Student: One tyrosine stands out in this site, on a helix beside the edge of a β-sheet. What protein is it part of?

Tutor: A phosphotyrosine protein phosphatase I domain-containing protein from Bacteroidota. Every structure and outcome we discuss is computed, not measured.

Student: Here is the target: MLNQIKDKIGNLMLKGKTASGRKRGVYNFENARTVGIIVNSDSQKTFEAVREFMKFIKSKNIEVFSIGYVESQEVLDSYSRQIGMDYFTKKECTRMGKPKIQKASEFSEKDFDIMIDLSLSSVVPLKYIATASRAKFKIGRFDEQSNFYDLMIDISKKPELDYFIEQIKHYLSLLKRN

And here is the starting minibinder: MIIVIRNVDSDDIEVRFRDGDREEPVRVEQHGDFKVFRPVGDPDRAVIVILRDTKRARRALERFLRRL

A model of the two together, with the target as the first chain:
């Protein structure tokens, strides 16, 4: 319960240090041509939710790609992976958590209109990818320590992936085009 | 443009912005059951706080967002 809140959103973090030279704009699912999804793929339920969200996006004639962090190769092998769904594990990261693989840098360098970080918790490898991304419009959950996104939605009262996806769809449908 | 959408159950909300160690002046707009906080020096940043999550508040926020 928030009876009196001093929410300090520092200008240093809100100025959004982004990939050098990235072009910024407001997009939704009516005018986006390419969408990138970042996810901490920690369960079969998460995998299925992301797959369904990608189907929704594809139904809008949008190219969609995802990159997921998976805890182990055994978990990854259990997924029915589809074209456009890339994954990596902790073994493919440096000791400090930076991804070492080409698919991570390729994702960050791809010219997405929208990048959506579906992570419900802070995941260092994914933060490296999200901050380096050249996407024109970045969406993520609100977190006081991570405010480099263009649209941040506070889901702390209901930290569930399906709810987060619903909120993203809802707010994107309301935003005007530039 | 940076948009933060928060959902709280309190009319007693204060939002602050910082530029390094300096706190920025804040402009507050009351829209019934939600408020919009913006730093004066950078009006492209906004924190939208839903004070009470009602159907009326959601509709008002929808109208506001469509005009952004």
């Amino acid at each position: 319960m928030l009876n009196q809140i001093k929410d300090k959103i520092g200008n240093l973090m809100l100025k959004g240090k982004t990939a050098s030279g990235r072009k910024r704009g407001v997009y939704n699912f009516e005018n986006a041509r390419t969408v990138g999804i970042i996810v901490n793929s920690d369960s079969q339920k998460t995998f299925e939710a992301v797959r369904e969200f990608m189907k929704f996006i594809k139904s809008k004639n949008i190219e969609v790609f995802s990159i997921g962090y998976v805890e182990s190769q055994e978990v990854l092998d259990s997924y029915s992976r589809q074209i456009g769904m890339d994954y990596f594990t902790k073994k493919e990261c440096t000791r400090m958590g930076k991804p070492k693989i080409q698919k991570a840098s390729e994702f960050s360098e791809k010219d997405f209109d929208i990048m959506i970080d579906l992570s419900l918790s802070s995941v260092v490898p994914l933060k490296y990818i999200a901050t380096a991304s050249r996407a024109k419009f970045k969406i993520g959950r609100f977190d006081e320590q991570s405010n480099f996104y263009d649209l941040m939605i506070d889901i702390s009262k209901k930290p569930e992936l399906d709810y987060f996806i619903e909120q993203i769809k809802h707010y994107l449908s309301l935003l005007k085009r530039n | 443009m940076i948009i933060v959408i928060r959902n709280v159950d309190s009319d007693d909300i204060e939002v602050r912005f910082r530029d390094g160690d300096r706190e920025e002046p804040v402009r507050v707009e009351q829209h019934g059951d939600f408020k919009v906080f913006r730093p004066v020096g950078d009006p492209d940043r906004a924190v939208i706080v839903i004070l009470r999550d009602t159907k009326r508040a959601r509709r008002a926020l929808e109208r506001f967002l469509r005009r952004l």

How do they meet?

Tutor: The tyrosine is the target's Y171. The binder's first strand pairs with the target's backbone at D150, M152 and D154, while its helix rests against the target's H170, Y171 and L174.

Student: Say we engineer N7F into the binder. Gain, loss, or no real change in binding?

Tutor: A large predicted gain, so it becomes the running best. On the first strand, N7 makes a backbone hydrogen bond to the target's K157. F7 bonds to the target's D154 instead and packs against it. The binder's R58 and E62 also gain hydrogen bonds to the target's Q167 and H170, suggesting that the ring helps seat strand and helix together.

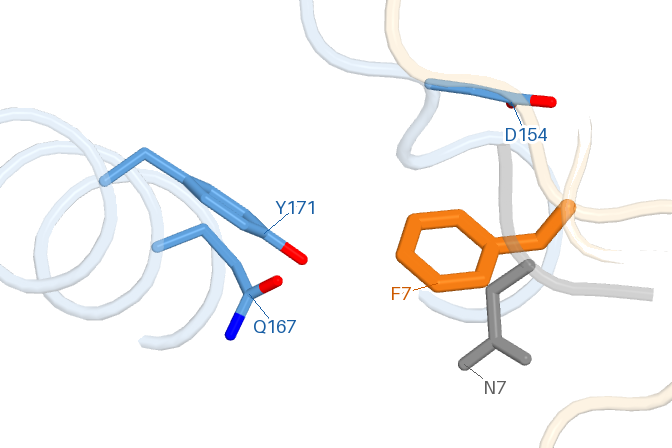
N7F near the target's D154, Q167 and Y171, with the old side chain gray, the new one orange and target residues blue. The close-ups each come from a single predicted structure, whose polar contacts are dashed; the discussion ignores those that don't recur across predictions.

Student: What is the net effect of adding I5E and R16K?

Tutor: A large net loss in predicted binding. E5 keeps the strand pairing and adds a hydrogen bond to the target's Y171, while loop residue K16 gains contacts with the target's M13 and L14. But the binder's F7, D9 and R58 lose polar contacts. Putting a charge where isoleucine packs may be costly, though neither mutation is isolated.

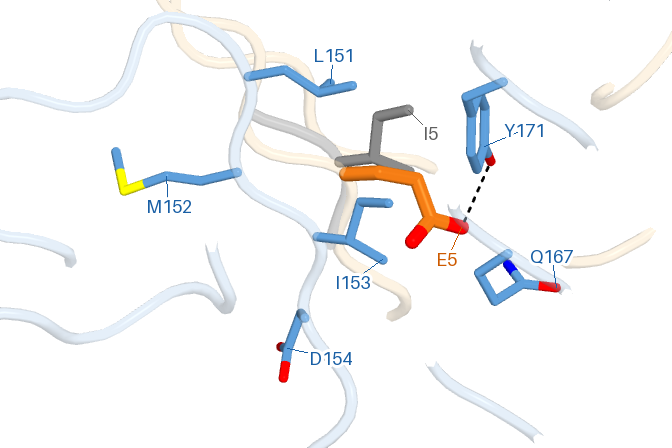
I5E among the target's L151, M152, I153, D154, Q167 and Y171.

Student: Can the E62R mutant out-bind the running best?

Tutor: No, it is predicted to fall short. On the helix, E62 hydrogen-bonds to the target's H170 and packs against H170 and L174. Arginine keeps only the L174 contact, and the binder's R58 lets go of the target's Q167. The histidine probably suits an acidic partner better.

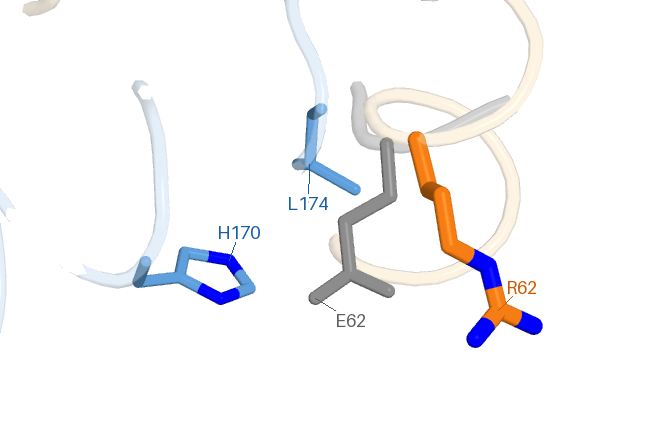
E62R beside the target's H170 and L174.

Student: Tell me plainly whether D12S with R16L helps or harms binding.

Tutor: It harms predicted binding greatly. Loop position 12 only brushes the target either way. R16 has a backbone hydrogen bond to the target's L12 that L16 lacks, and the binder's R58 again loses its bond. Either mutation could be responsible.

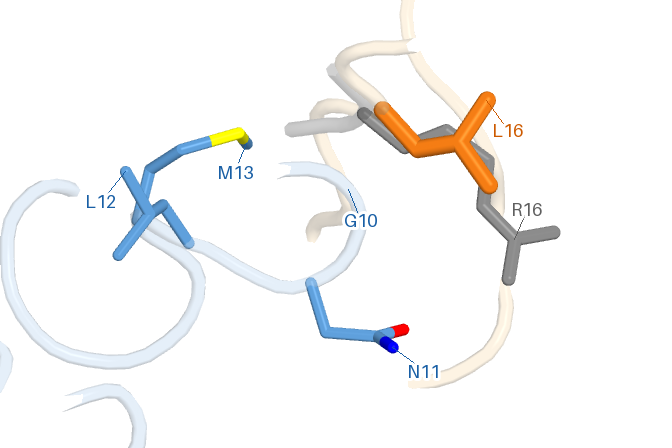
R16L near the target's G10, N11, L12 and M13.

Student: Suppose we introduce R6N and R18L. Gain, loss, or no real change?

Tutor: A large modelled loss. N6, on the first strand, still packs against the target's F142 and D154, but cannot form arginine's salt bridge to D154. Loop residue L18 adds backbone bonds to the target's L14 and G16, and the binder shifts. The missing charge is a plausible cause, though the two mutations come together.

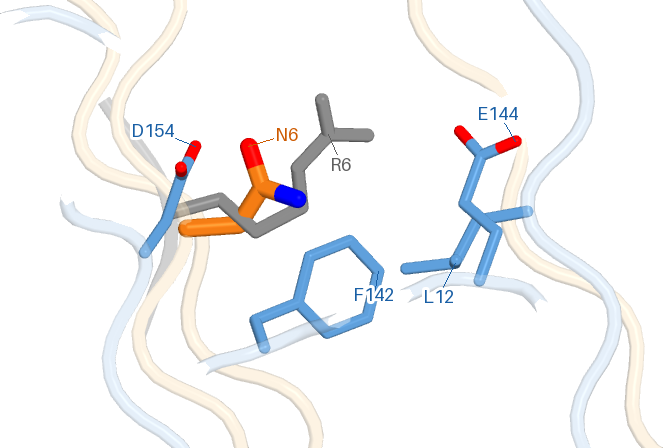
R6N with the target's L12, F142, E144 and D154.

Student: What is the net effect of D19R?

Tutor: Essentially none is predicted. Neither side chain at this loop position holds a steady contact with the target, which may be why reversing the charge matters so little. The running best still carries only N7F.

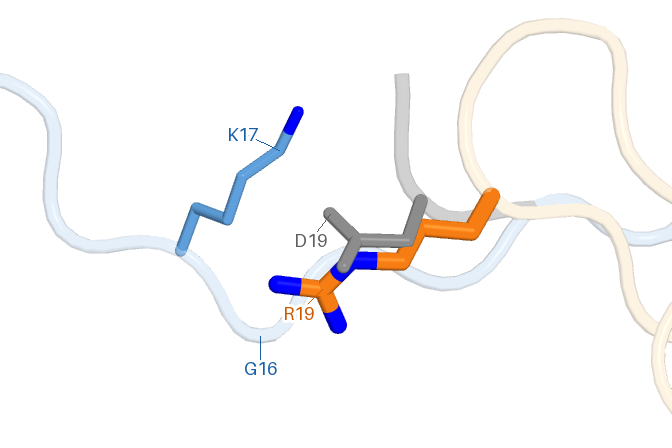
D19R near the target's G16 and K17.

Student: Can E14M out-bind the running best?

Tutor: No, the model has it falling short. E14, in a loop, grazes the target's G10, and methionine finds no lasting partner. Such slight contact does not explain the drop.

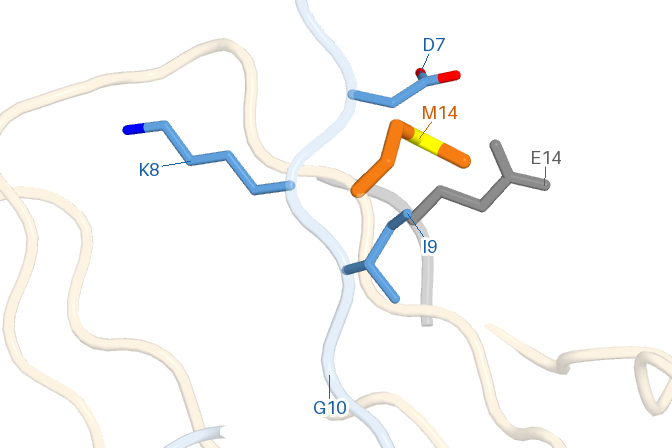
E14M near the target's D7, K8, I9 and G10.

Student: Does F7L with E14A help or harm?

Tutor: It harms computed binding. L7 keeps both the backbone bond and the packing with the target's D154, and A14 only skims the target's I5. Leucine may fill the space less well than a ring, but the alanine could equally be the cause.

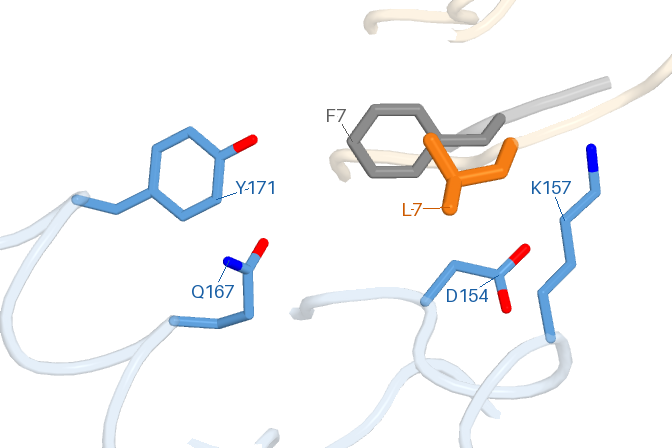
F7L with the target's D154, K157, Q167 and Y171.

Student: Say we put in D9P. Gain, loss, or no real change?

Tutor: A predicted loss. D9, in the loop after the first strand, forms a salt bridge with the target's K157, and proline has no charge to replace it. Although the binder's F7 now packs on that lysine, its R58, E62 and R66 all lose contacts. The bridge may help hold the whole binder in place.

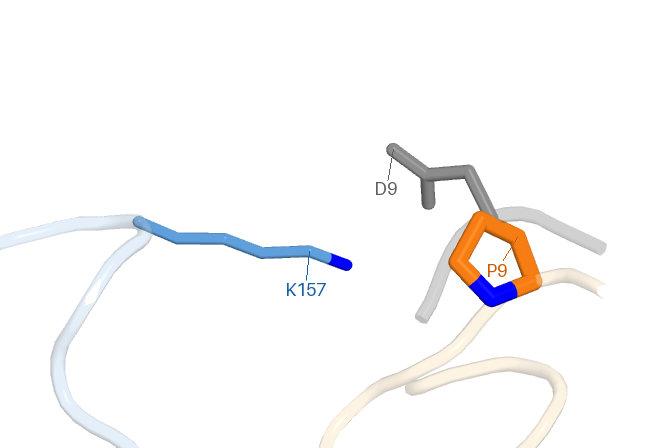
D9P beside the target's K157.

Student: What is the net effect of R45L?

Tutor: No real net effect is expected. R45, in a loop, lightly touches the target's L14 and K15. Leucine packs against the target's V26 instead, with the binder in a different pose, but the new contact brings no advantage and is not carried forward.

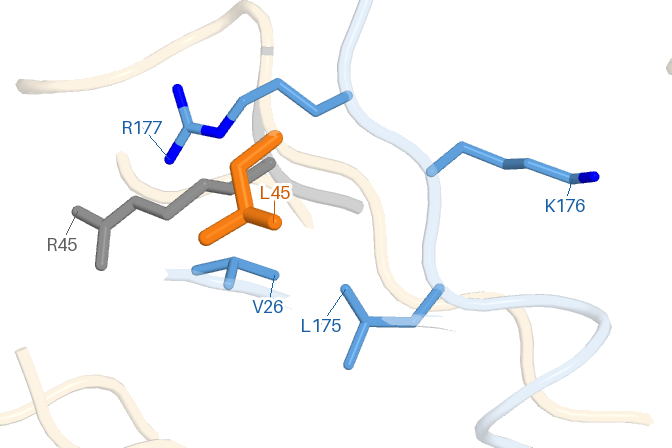
R45L with the target's V26, L175, K176 and R177, the old binder laid onto the new pose.

Student: Can F7H out-bind the running best?

Tutor: No, it falls short in the prediction. Histidine loses phenylalanine's backbone bond and packing with the target's D154, making only glancing contacts, and the binder's R58 loses its bond to the target's Q167. A smaller, more polar ring seems to fit this spot less well.

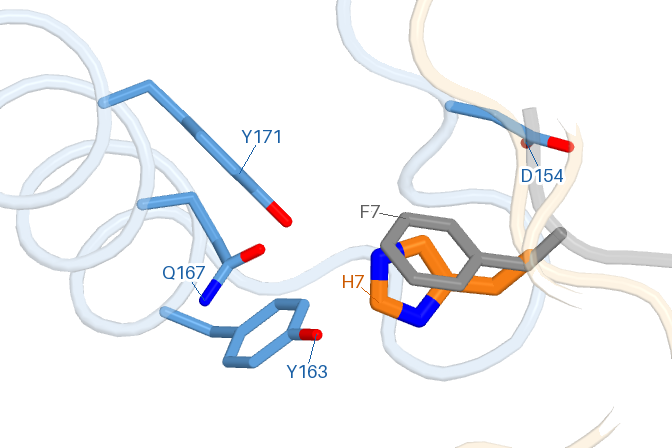
F7H among the target's D154, Y163, Q167 and Y171.

Student: Tell me plainly whether D9E with E14D helps or harms.

Tutor: It is predicted to harm, although both charges are preserved. E9 scarcely touches the target's K157, where D9 makes a salt bridge, and D14 stays peripheral. Side-chain length may matter at position 9, but this pair cannot establish that.

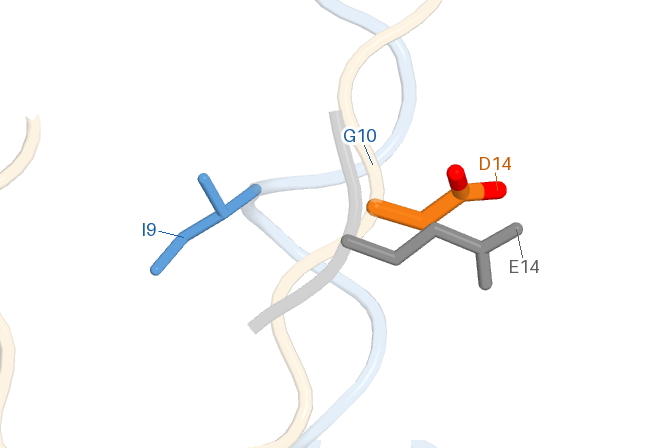
E14D near the target's I9 and G10.

Student: Say we engineer in E14L. Gain, loss, or no real change?

Tutor: A computed loss. Leucine trades a faint contact with the target's G10 for one with its D7, while the binder's R6 and R18 gain contacts elsewhere. These changes offer no clear reason. With methionine also losing, the glutamate may simply suit a loosely engaged loop better than a hydrophobic residue does.

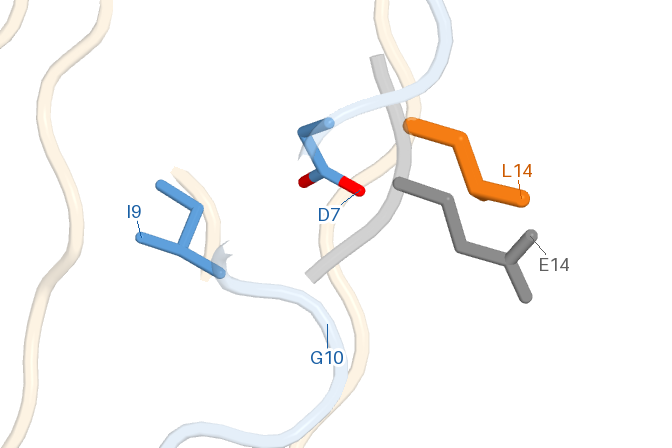
E14L near the target's D7, I9 and G10.

Student: What is the net effect of S10E?

Tutor: A large net loss is predicted, and the model can no longer place the binder with confidence. S10, in a loop, only grazes the target's I5, so the contacts leave the cause open.

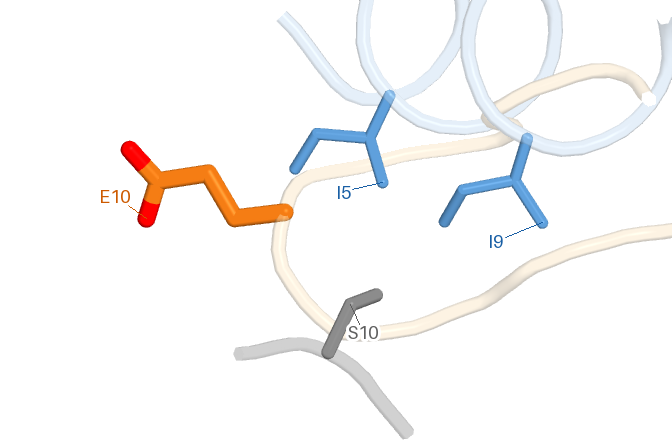
S10E near the target's I5 and I9, the mutant laid onto the earlier design's pose.

Student: Can D19R together with I50Y out-bind the running best?

Tutor: Yes, it is predicted to, and both mutations join the running best. Neither loop position 19 nor position 50, on the fourth strand, touches the target steadily before or after, but the binder shifts. Since D19R alone ties, I50Y probably contributes, by itself or with R19, perhaps by adjusting the binder's fold.

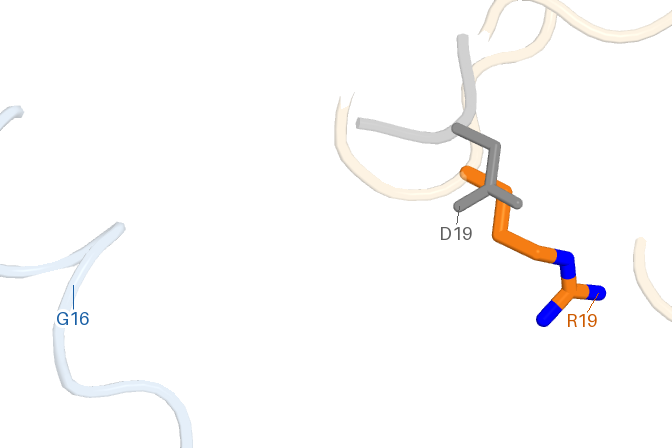
D19R near the target's G16.

Student: Does M1F help or harm?

Tutor: It harms modelled binding greatly. Both side chains at the binder's tip only brush the target's D150, but the pose moves. The binder's I3 loses its packing on the target's L175, F7 its bond to the target's D154, and R58 its bond to the target's Y163. The rigid ring may disturb how the strand sits.

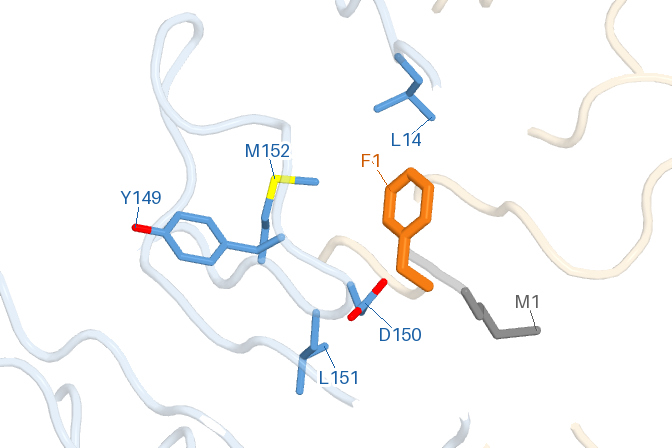
M1F with the target's L14, Y149, D150, L151 and M152, the old binder laid onto the new pose.

Student: Suppose we make E62K. Gain, loss, or no real change?

Tutor: A large predicted loss. Like arginine, lysine keeps the packing on the target's L174 but gives up H170. The binder's I3, F7 and R58 lose contacts too, and new packing elsewhere does not compensate. Both basic replacements point to a preference for an acid here.

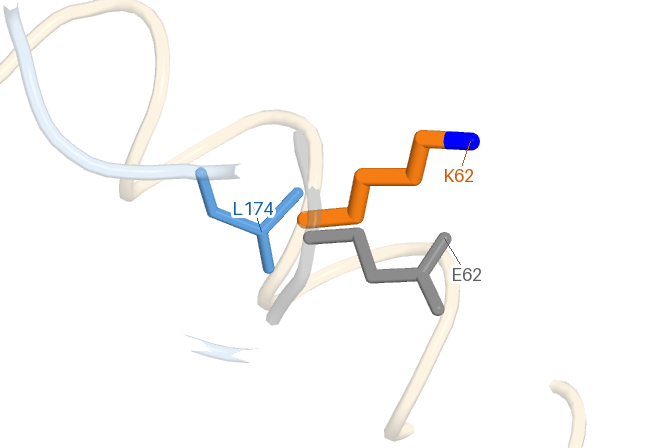
E62K beside the target's L174, the old binder laid onto the new pose.

Student: What is the net effect of M1L with I2H?

Tutor: A large net loss in computed binding, with no reliable placement of the binder. M1 and I2, leading into the first strand, make only light contacts around the target's D150. They may help position that strand, but the two effects cannot be separated.

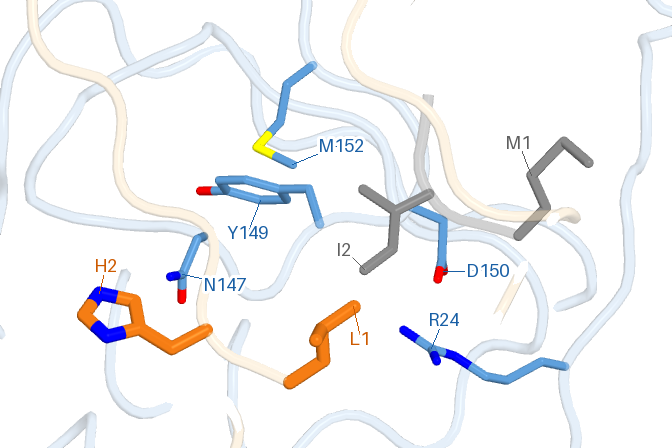
I2H and M1L with the target's R24, N147, Y149, D150 and M152, the mutant laid onto the earlier design's pose.

Student: Which design is best overall?

Tutor: The one carrying N7F, D19R and I50Y, which has a confidently modelled interface and is predicted to bind far better than the start: MIIVIRFVDSDDIEVRFRRGDREEPVRVEQHGDFKVFRPVGDPDRAVIVYLRDTKRARRALERFLRRL

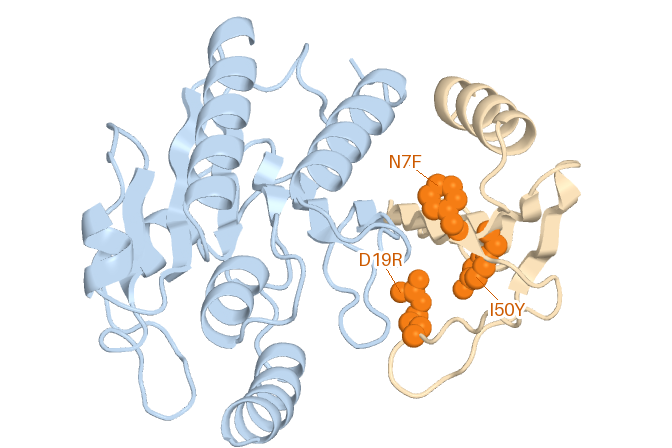
The whole final complex, target pale blue and binder pale orange, with side chains that differ from the start as orange spheres.

Student: So what does this target want from a binder?

Tutor: The predictions favor a strand that pairs with the target's backbone at D150, M152 and D154. Its hydrophobic I3, V4 and I5 cover the target's L151, L175, F142, M152 and Y171. They favor phenylalanine at binder position 7, and charges that complement the target: R6 for its E144 or D154, and D9 for its K157.

On the binder's helix, L61 and L65 pack against the target's Y171, with L65 and R66 also meeting its L174. R58 hydrogen-bonds to the target's Y163 and Q167, and an acidic E62 to its H170.

The predictions disfavor a basic residue at binder position 62, histidine at 7, proline at 9 and, less certainly, a charge at 5. They also favor keeping the binder's M1, S10 and E14, where replacements fare worse even though the original contacts are slight.